# Exploring a nanobody interface with spheroidene monooxygenase

The target is spheroidene monooxygenase, a carotenoid-modifying enzyme from Rhodobacterales. The nanobody's site spans helical and strand surfaces and nearby loops.

Target sequence, possibly a single domain: MQIVTLNLFRFDKASDKIWAFVMMGLARFRLKKIKNLEFWKLFGSGTGEGFTPIPNFGVYGVLCVWENENAARNALKNESLFKRYLSRASNTSTILMKPISSRGYWSGSQPFIPRKTNPEEFVAVLTRATIRWSKLRSFWSQAPDISDRIGRDKNVIFKIGLGEVPIRQQLTFSIWNNLEHMKKFAHHAGSHKDAIQKVRKGDWFSEELYARFNVVEVNGNFRDFNQKNRN

Starting nanobody (VHH): EVQLLESGGGLVQPGGSLRLSCAASGFDLSLYAMSWVRQAPGKGPEWVSGINAYSGKTYYADSVKGRFTISRDNSKNTLYLQMNSLRAEDTAVYYCARTLSAYNSDQYSYRGQGTLVTVSS

Predicted starting complex, target first:
Amino acid sequence: MQIVTLNLFRFDKASDKIWAFVMMGLARFRLKKIKNLEFWKLFGSGTGEGFTPIPNFGVYGVLCVWENENAARNALKNESLFKRYLSRASNTSTILMKPISSRGYWSGSQPFIPRKTNPEEFVAVLTRATIRWSKLRSFWSQAPDISDRIGRDKNVIFKIGLGEVPIRQQLTFSIWNNLEHMKKFAHHAGSHKDAIQKVRKGDWFSEELYARFNVVEVNGNFRDFNQKNRN
Amino acid sequence: EVQLLESGGGLVQPGGSLRLSCAASGFDLSLYAMSWVRQAPGKGPEWVSGINAYSGKTYYADSVKGRFTISRDNSKNTLYLQMNSLRAEDTAVYYCARTLSAYNSDQYSYRGQGTLVTVSS
């Protein structure tokens, strides 16, 4: 049974931020060698909880798709790469989750294998897009408004914006109390419907993926992760 | 085959101390978020303390912060709760649990049978 992990790391010391920035280039060499790791991505974040194009050099993420739960948990415990991130980070959060739906492509592949939904469990939503060069201004002019609207919904437990490539790629990750609450937000988003429709009509993305997950476990206080110096 | 077995509860005077233990079997407790959750008579469950997998970072409810300490011994696969400066309102059945989150979560995948702590003069 496939398991997806999202690790979020905050770094406060300047030396640790430099290290984390360099790891955006170097971590891939170790990730390529990890057994039972089927897919991975490295992310930076931006200011405004990741919903602006301005880099936040203190916040990074690593997404991994594991063959099974044992592979995920053993790697997080034992792999030197994750030990190094954990030793330098001032705050960390790890989210383990199981895909329940997936549509679209990520780097030309479909990394998630959906399984049966549990409607009572916490639901995570991941959207990821590669933005066309001609549409960068249009996209980034609306991203803060969409983020603000999501943040006002009391059913959203957590949200963060991440990027593989600055400006050109945006990943939005959010956690909801359950599937019903997430669907209620989507239904109630009449004004968000206009923004979404503009994106689709404008053909803003060269590649996109939308996925939902049941949350298995959270290690750390994921809510504190967005907040500066709350640790 | 996952099992959690709490022990160390009992009767103690206000201001006293107790140490609760939770022996885990069927899984490596260091790989999971673990919590202590308590339930006072006639009340719902209340998250007390949690410890992260991997990093071992600890979290406490405001009502016990500064008085209780969660810890684990990975070689014995055992979770502990050191309870100091006990008060009458700490009287409850204490459960060791593998919880959704180490922070402020009383939802669990596994829980023990609990151990009773009574604080009374």

On the target, Arg73, Leu76 and Lys77 lie on the site's helical side, Glu217 to Asn219 run along a strand, and Phe122, Gly220 and Asn221 sit in loops. Numbering is sequential along each chain, with no antibody scheme, and all mutations are in the binder. Every structure and binding outcome here is computed rather than measured.

## Trial 1: Tyr54Phe

Problem: Can this CDR2 ring do without its hydroxyl?

Solution: Tyr54Phe is predicted to be very damaging in this background. Tyrosine rests against the target's Leu76 and Lys77, whereas the variant cannot be placed reliably. Phenylalanine keeps the ring, so those contacts do not explain the loss.

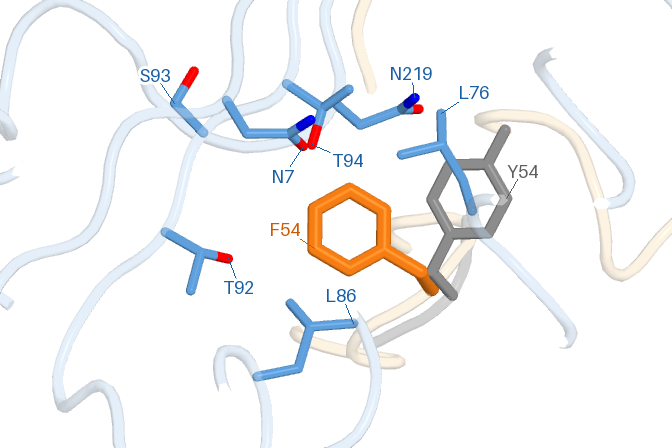
Tyr54Phe overlaid on the earlier pose near target Leu76 and Asn219, with the old side chain gray, the new one orange and target residues blue. Dashes in these pictures mark polar contacts in a single prediction; some don't hold up in repeat predictions, and the text doesn't count them.

## Trial 2: Tyr32Trp + Leu100Tyr

Problem: What do larger side chains in CDR1 and CDR3 do?

Solution: The pair comes out far behind in the prediction. Tyr32 had hydrogen-bonded to target Arg73, and Leu100 had nestled against target Phe122 and Glu217. No convincing complex remains. Crowding is plausible, but neither mutation can be singled out.

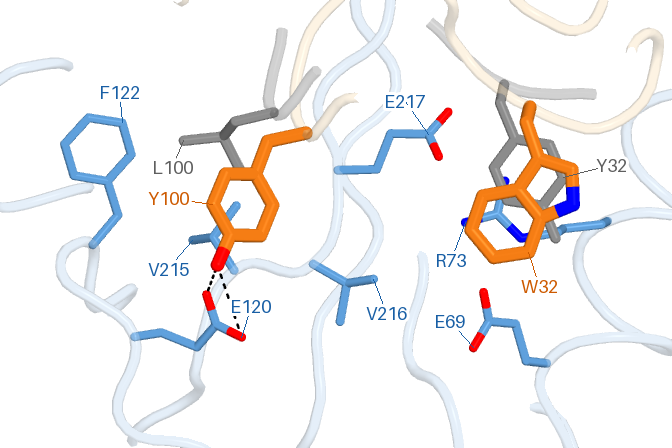
Tyr32Trp + Leu100Tyr with target Arg73, Phe122 and Glu217.

## Trial 3: Asp28Tyr

Problem: How does an aromatic ring compare with an acid in CDR1?

Solution: Predicted affinity is much lower with Asp28Tyr. Aspartate forms a salt bridge with target Lys77, which neutral tyrosine cannot reproduce. That may be why the variant's placement is uncertain.

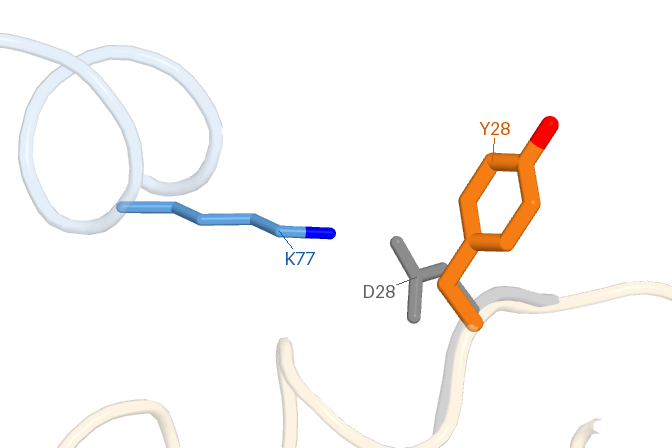
Asp28Tyr overlaid on the earlier pose beside target Lys77.

## Trial 4: Asn52Pro + Ser101Asp

Problem: What happens with proline in CDR2 and an acid in CDR3?

Solution: Together they are predicted to be highly damaging, leaving no dependable pose. Asn52 had hydrogen-bonded to the target's Gly220 backbone, and Ser101 had touched target Val218. Proline lacks a polar side chain, and a charge may sit poorly beside valine, so either could contribute.

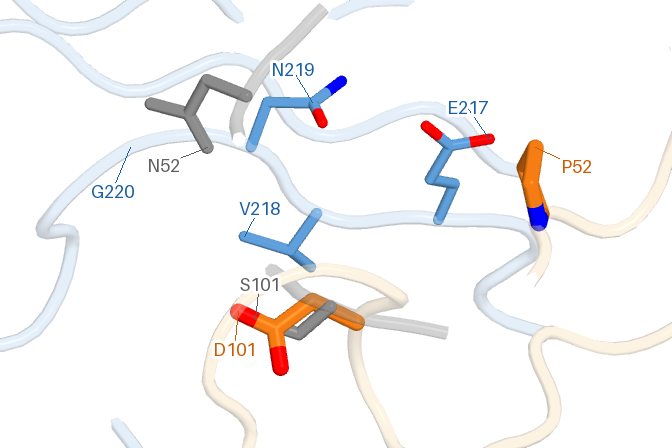
Asn52Pro + Ser101Asp along target Glu217 to Gly220.

## Trial 5: Leu100Val

Problem: Does a shorter hydrophobic side chain suit CDR3?

Solution: Leu100Val falls far behind in the prediction, with its docking unresolved. Leucine reaches target Phe122 and Glu217 while its backbone pairs with that of target Val218. Valine branches closer to the backbone and may lack the necessary reach.

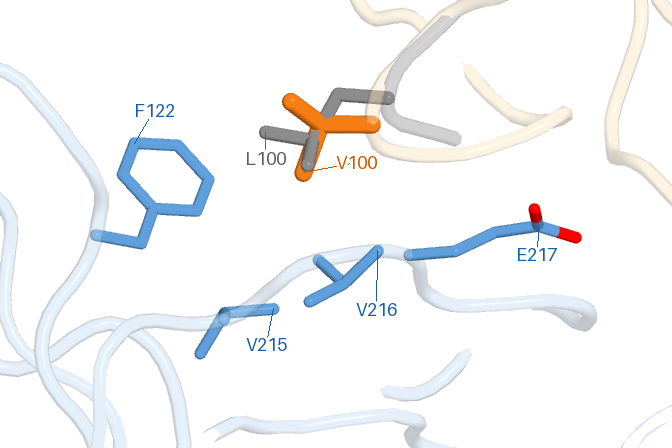
Leu100Val with target Phe122 and Val215 to Glu217.

## Trial 6: Lys57Arg

Problem: What follows from exchanging one positive residue for another in CDR2?

Solution: Lys57Arg sharply lowers predicted affinity. Lysine only grazes target Asn91, yet the arginine variant has no trustworthy pose. So marginal a contact offers little explanation.

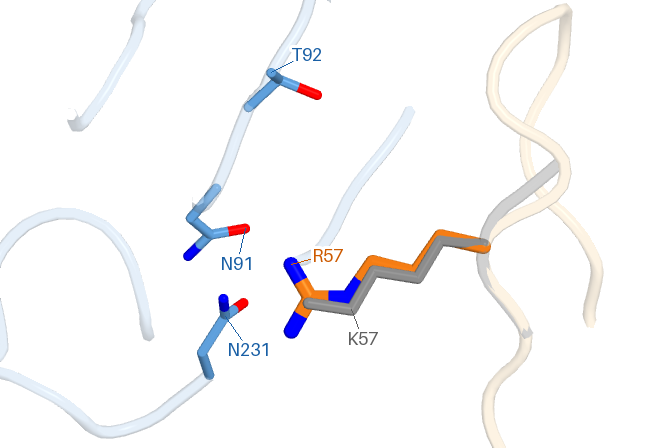
Lys57Arg overlaid on the earlier pose near target Asn91 and Thr92.

## Trial 7: Asn52Asp

Problem: How does CDR2 respond when an amide becomes a similarly sized acid?

Solution: Asn52Asp is predicted to be strongly advantageous and becomes part of the best design so far. Aspartate keeps asparagine's contact with target Asn219 and its hydrogen bond to the target's Gly220 backbone.

Around it, target Asn219 trades a hydrogen bond with the binder's Ala33 backbone for one with the Ala53 backbone, and gains contact with binder Tyr54. Binder Tyr59 leaves target Gly220. The benefit may therefore come from how the whole loop settles.

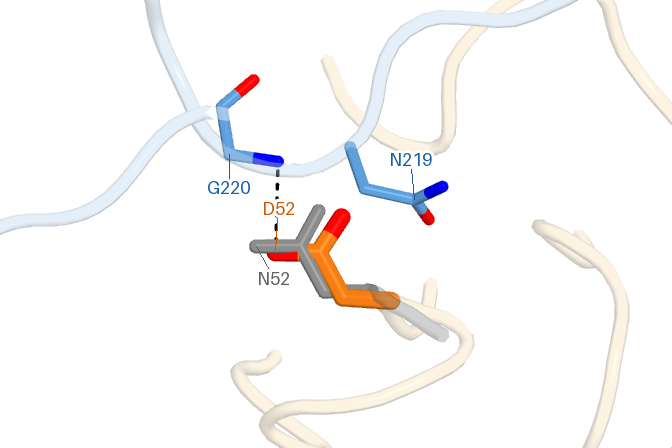
Asn52Asp beside target Asn219 and Gly220.

## Trial 8: Leu31Gln

Problem: With Asp52 in place, does a polar side chain suit this CDR1 position?

Solution: Leu31Gln comes out far behind in the prediction and lacks a clear binding mode. Leucine lies against target Arg73 and Lys77, with a backbone hydrogen bond to the former. Both charged residues have long carbon stems, which probably suit leucine better than glutamine.

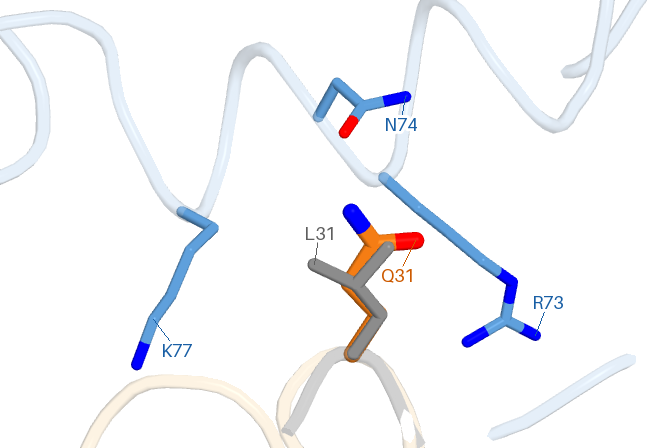
Leu31Gln overlaid on the earlier pose near target Arg73, Asn74 and Lys77.

## Trial 9: Tyr32Met + Tyr103Arg

Problem: Can flexible chains replace tyrosines in CDR1 and CDR3?

Solution: Predicted affinity is far lower for this pair. Tyr32 had leaned on target Arg73 and Tyr103 on target Asn221, and the variant cannot be positioned with confidence. Losing the ring against arginine may matter, though the added charge could too.

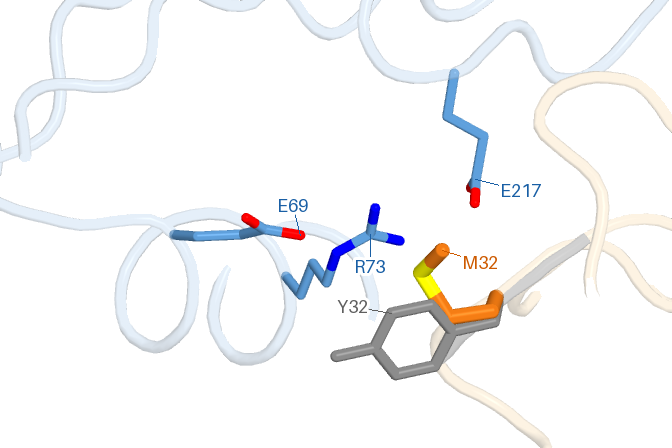
Tyr32Met overlaid on the earlier pose near target Glu69, Arg73 and Glu217.

## Trial 10: Tyr32Glu + Tyr54Ile

Problem: What about an acid in CDR1 and a branched side chain in CDR2?

Solution: The combination is predicted to be severely damaging. It removes one ring from target Arg73 and another from target Leu76, Lys77 and Asn219, and no reliable arrangement emerges. Glutamate could in principle pair with arginine, but flat packing surfaces may count for more at either position.

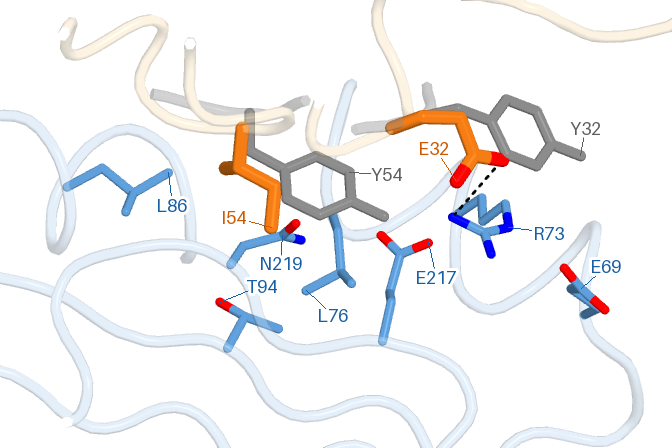
Tyr32Glu + Tyr54Ile with target Glu69, Arg73, Leu76 and Asn219.

## Trial 11: Ala33Asn

Problem: How does an amide fare in place of CDR1's small alanine?

Solution: Ala33Asn gives much lower predicted affinity and an uncertain pose. Alanine sits against target Glu217 and hydrogen-bonds to it through the backbone. An amide here might be partly buried without suitable partners.

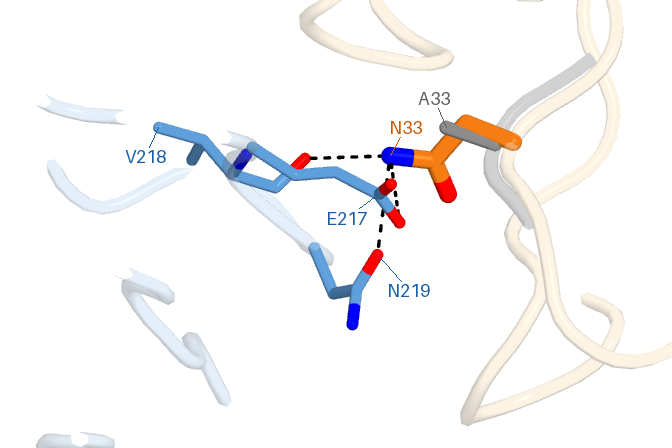
Ala33Asn beside target Glu217, Val218 and Asn219.

## Trial 12: Ala33Val

Problem: How does valine fare at the same position?

Solution: Ala33Val comes out ahead in the prediction and joins Asp52 in the best design so far. Both interactions with target Glu217 persist. Binder Leu31 gains contact with target Asn74, binder Leu100 with target Glu217, and the binder's Ala53 backbone bonds to target Lys77. Meanwhile, binder Tyr103 loosens from target Asn221. Given the asparagine result, this spot seems to welcome modest bulk if it is nonpolar.

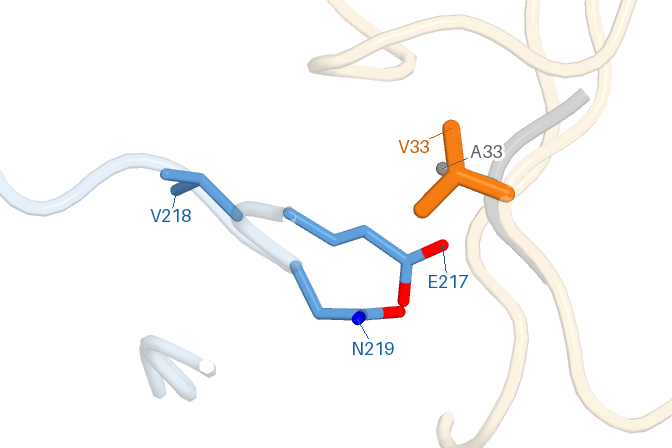
Ala33Val beside target Glu217, Val218 and Asn219.

## Trial 13: Tyr54Phe + Tyr103Leu

Problem: What does phenylalanine in CDR2 do now, alongside leucine in CDR3?

Solution: Predicted affinity is higher, and both mutations are carried forward. Phe54 keeps tyrosine's contacts with target Leu76, Lys77 and Asn219 and adds target Arg73, Thr94 and Leu96. Leu103 rests against target Asn221, which tyrosine had only skimmed.

Without its hydroxyl, ring 54 may seat more snugly. Yet Tyr54Phe alone was predicted to be very damaging in the starting design, so its effect apparently depends on Asp52, Val33 or Leu103. Neither new mutation can take sole credit.

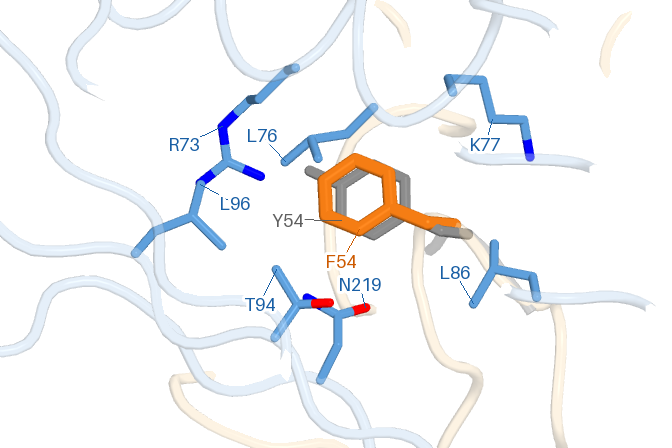
Tyr54Phe among target Arg73, Leu76, Lys77, Thr94, Leu96 and Asn219.

## Trial 14: Ser30Gln

Problem: What does a longer polar side chain do in CDR1?

Solution: Ser30Gln is predicted to be tolerated, with essentially no change, and is not kept. Serine and glutamine both merely brush target Lys77, suggesting a peripheral position.

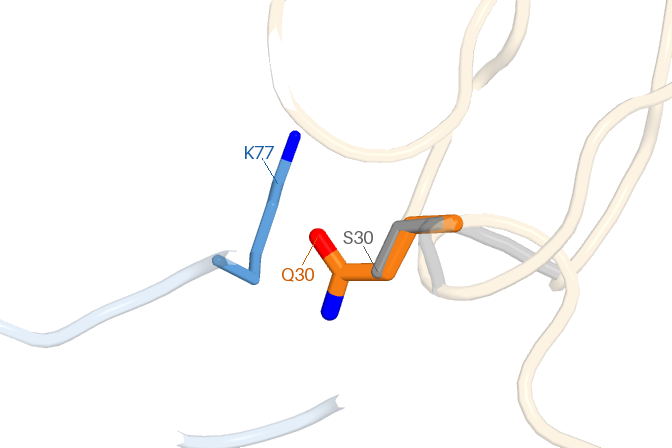
Ser30Gln near target Lys77.

## The resulting design: Ala33Val + Asn52Asp + Tyr54Phe + Tyr103Leu

The overall best design comes from trial 13. It is far ahead of the start in the prediction, with a confidently modelled interface.

Final sequence: EVQLLESGGGLVQPGGSLRLSCAASGFDLSLYVMSWVRQAPGKGPEWVSGIDAFSGKTYYADSVKGRFTISRDNSKNTLYLQMNSLRAEDTAVYYCARTLSALNSDQYSYRGQGTLVTVSS

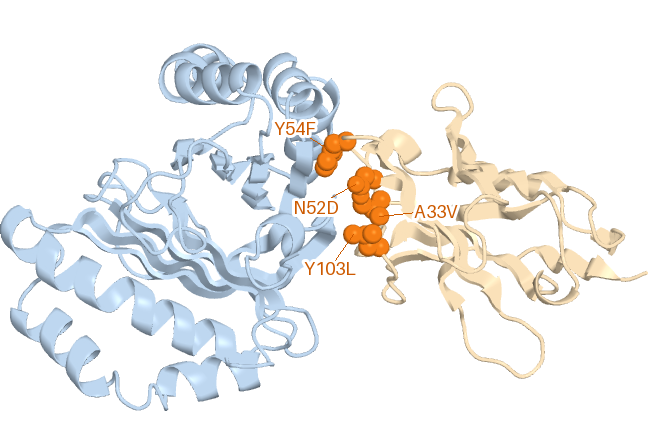
The final complex, with the target pale blue, the binder pale orange and the side chains changed from the start as orange spheres.

## What this target wants from a binder

On the target's helical side, the predictions favor hydrophobic and aromatic packing: binder Leu31 and Tyr32 against target Arg73, and binder Phe54 among target Leu76, Thr94 and Leu96. Phenylalanine is supported only alongside the other retained mutations, including Leu103 beside target Asn221.

Along the strand, they favor compact, nonpolar Val33 against target Glu217, Asp52 bonding to the target's Gly220 backbone, and Leu100 reaching target Phe122 while pairing backbones with target Val218.

They argue against amides at binder positions 31 and 33, valine at 100, and, at least in the starting design, tyrosine at 28 or arginine at 57. Keeping Tyr32 also looks prudent, although it was only ever replaced alongside a second mutation.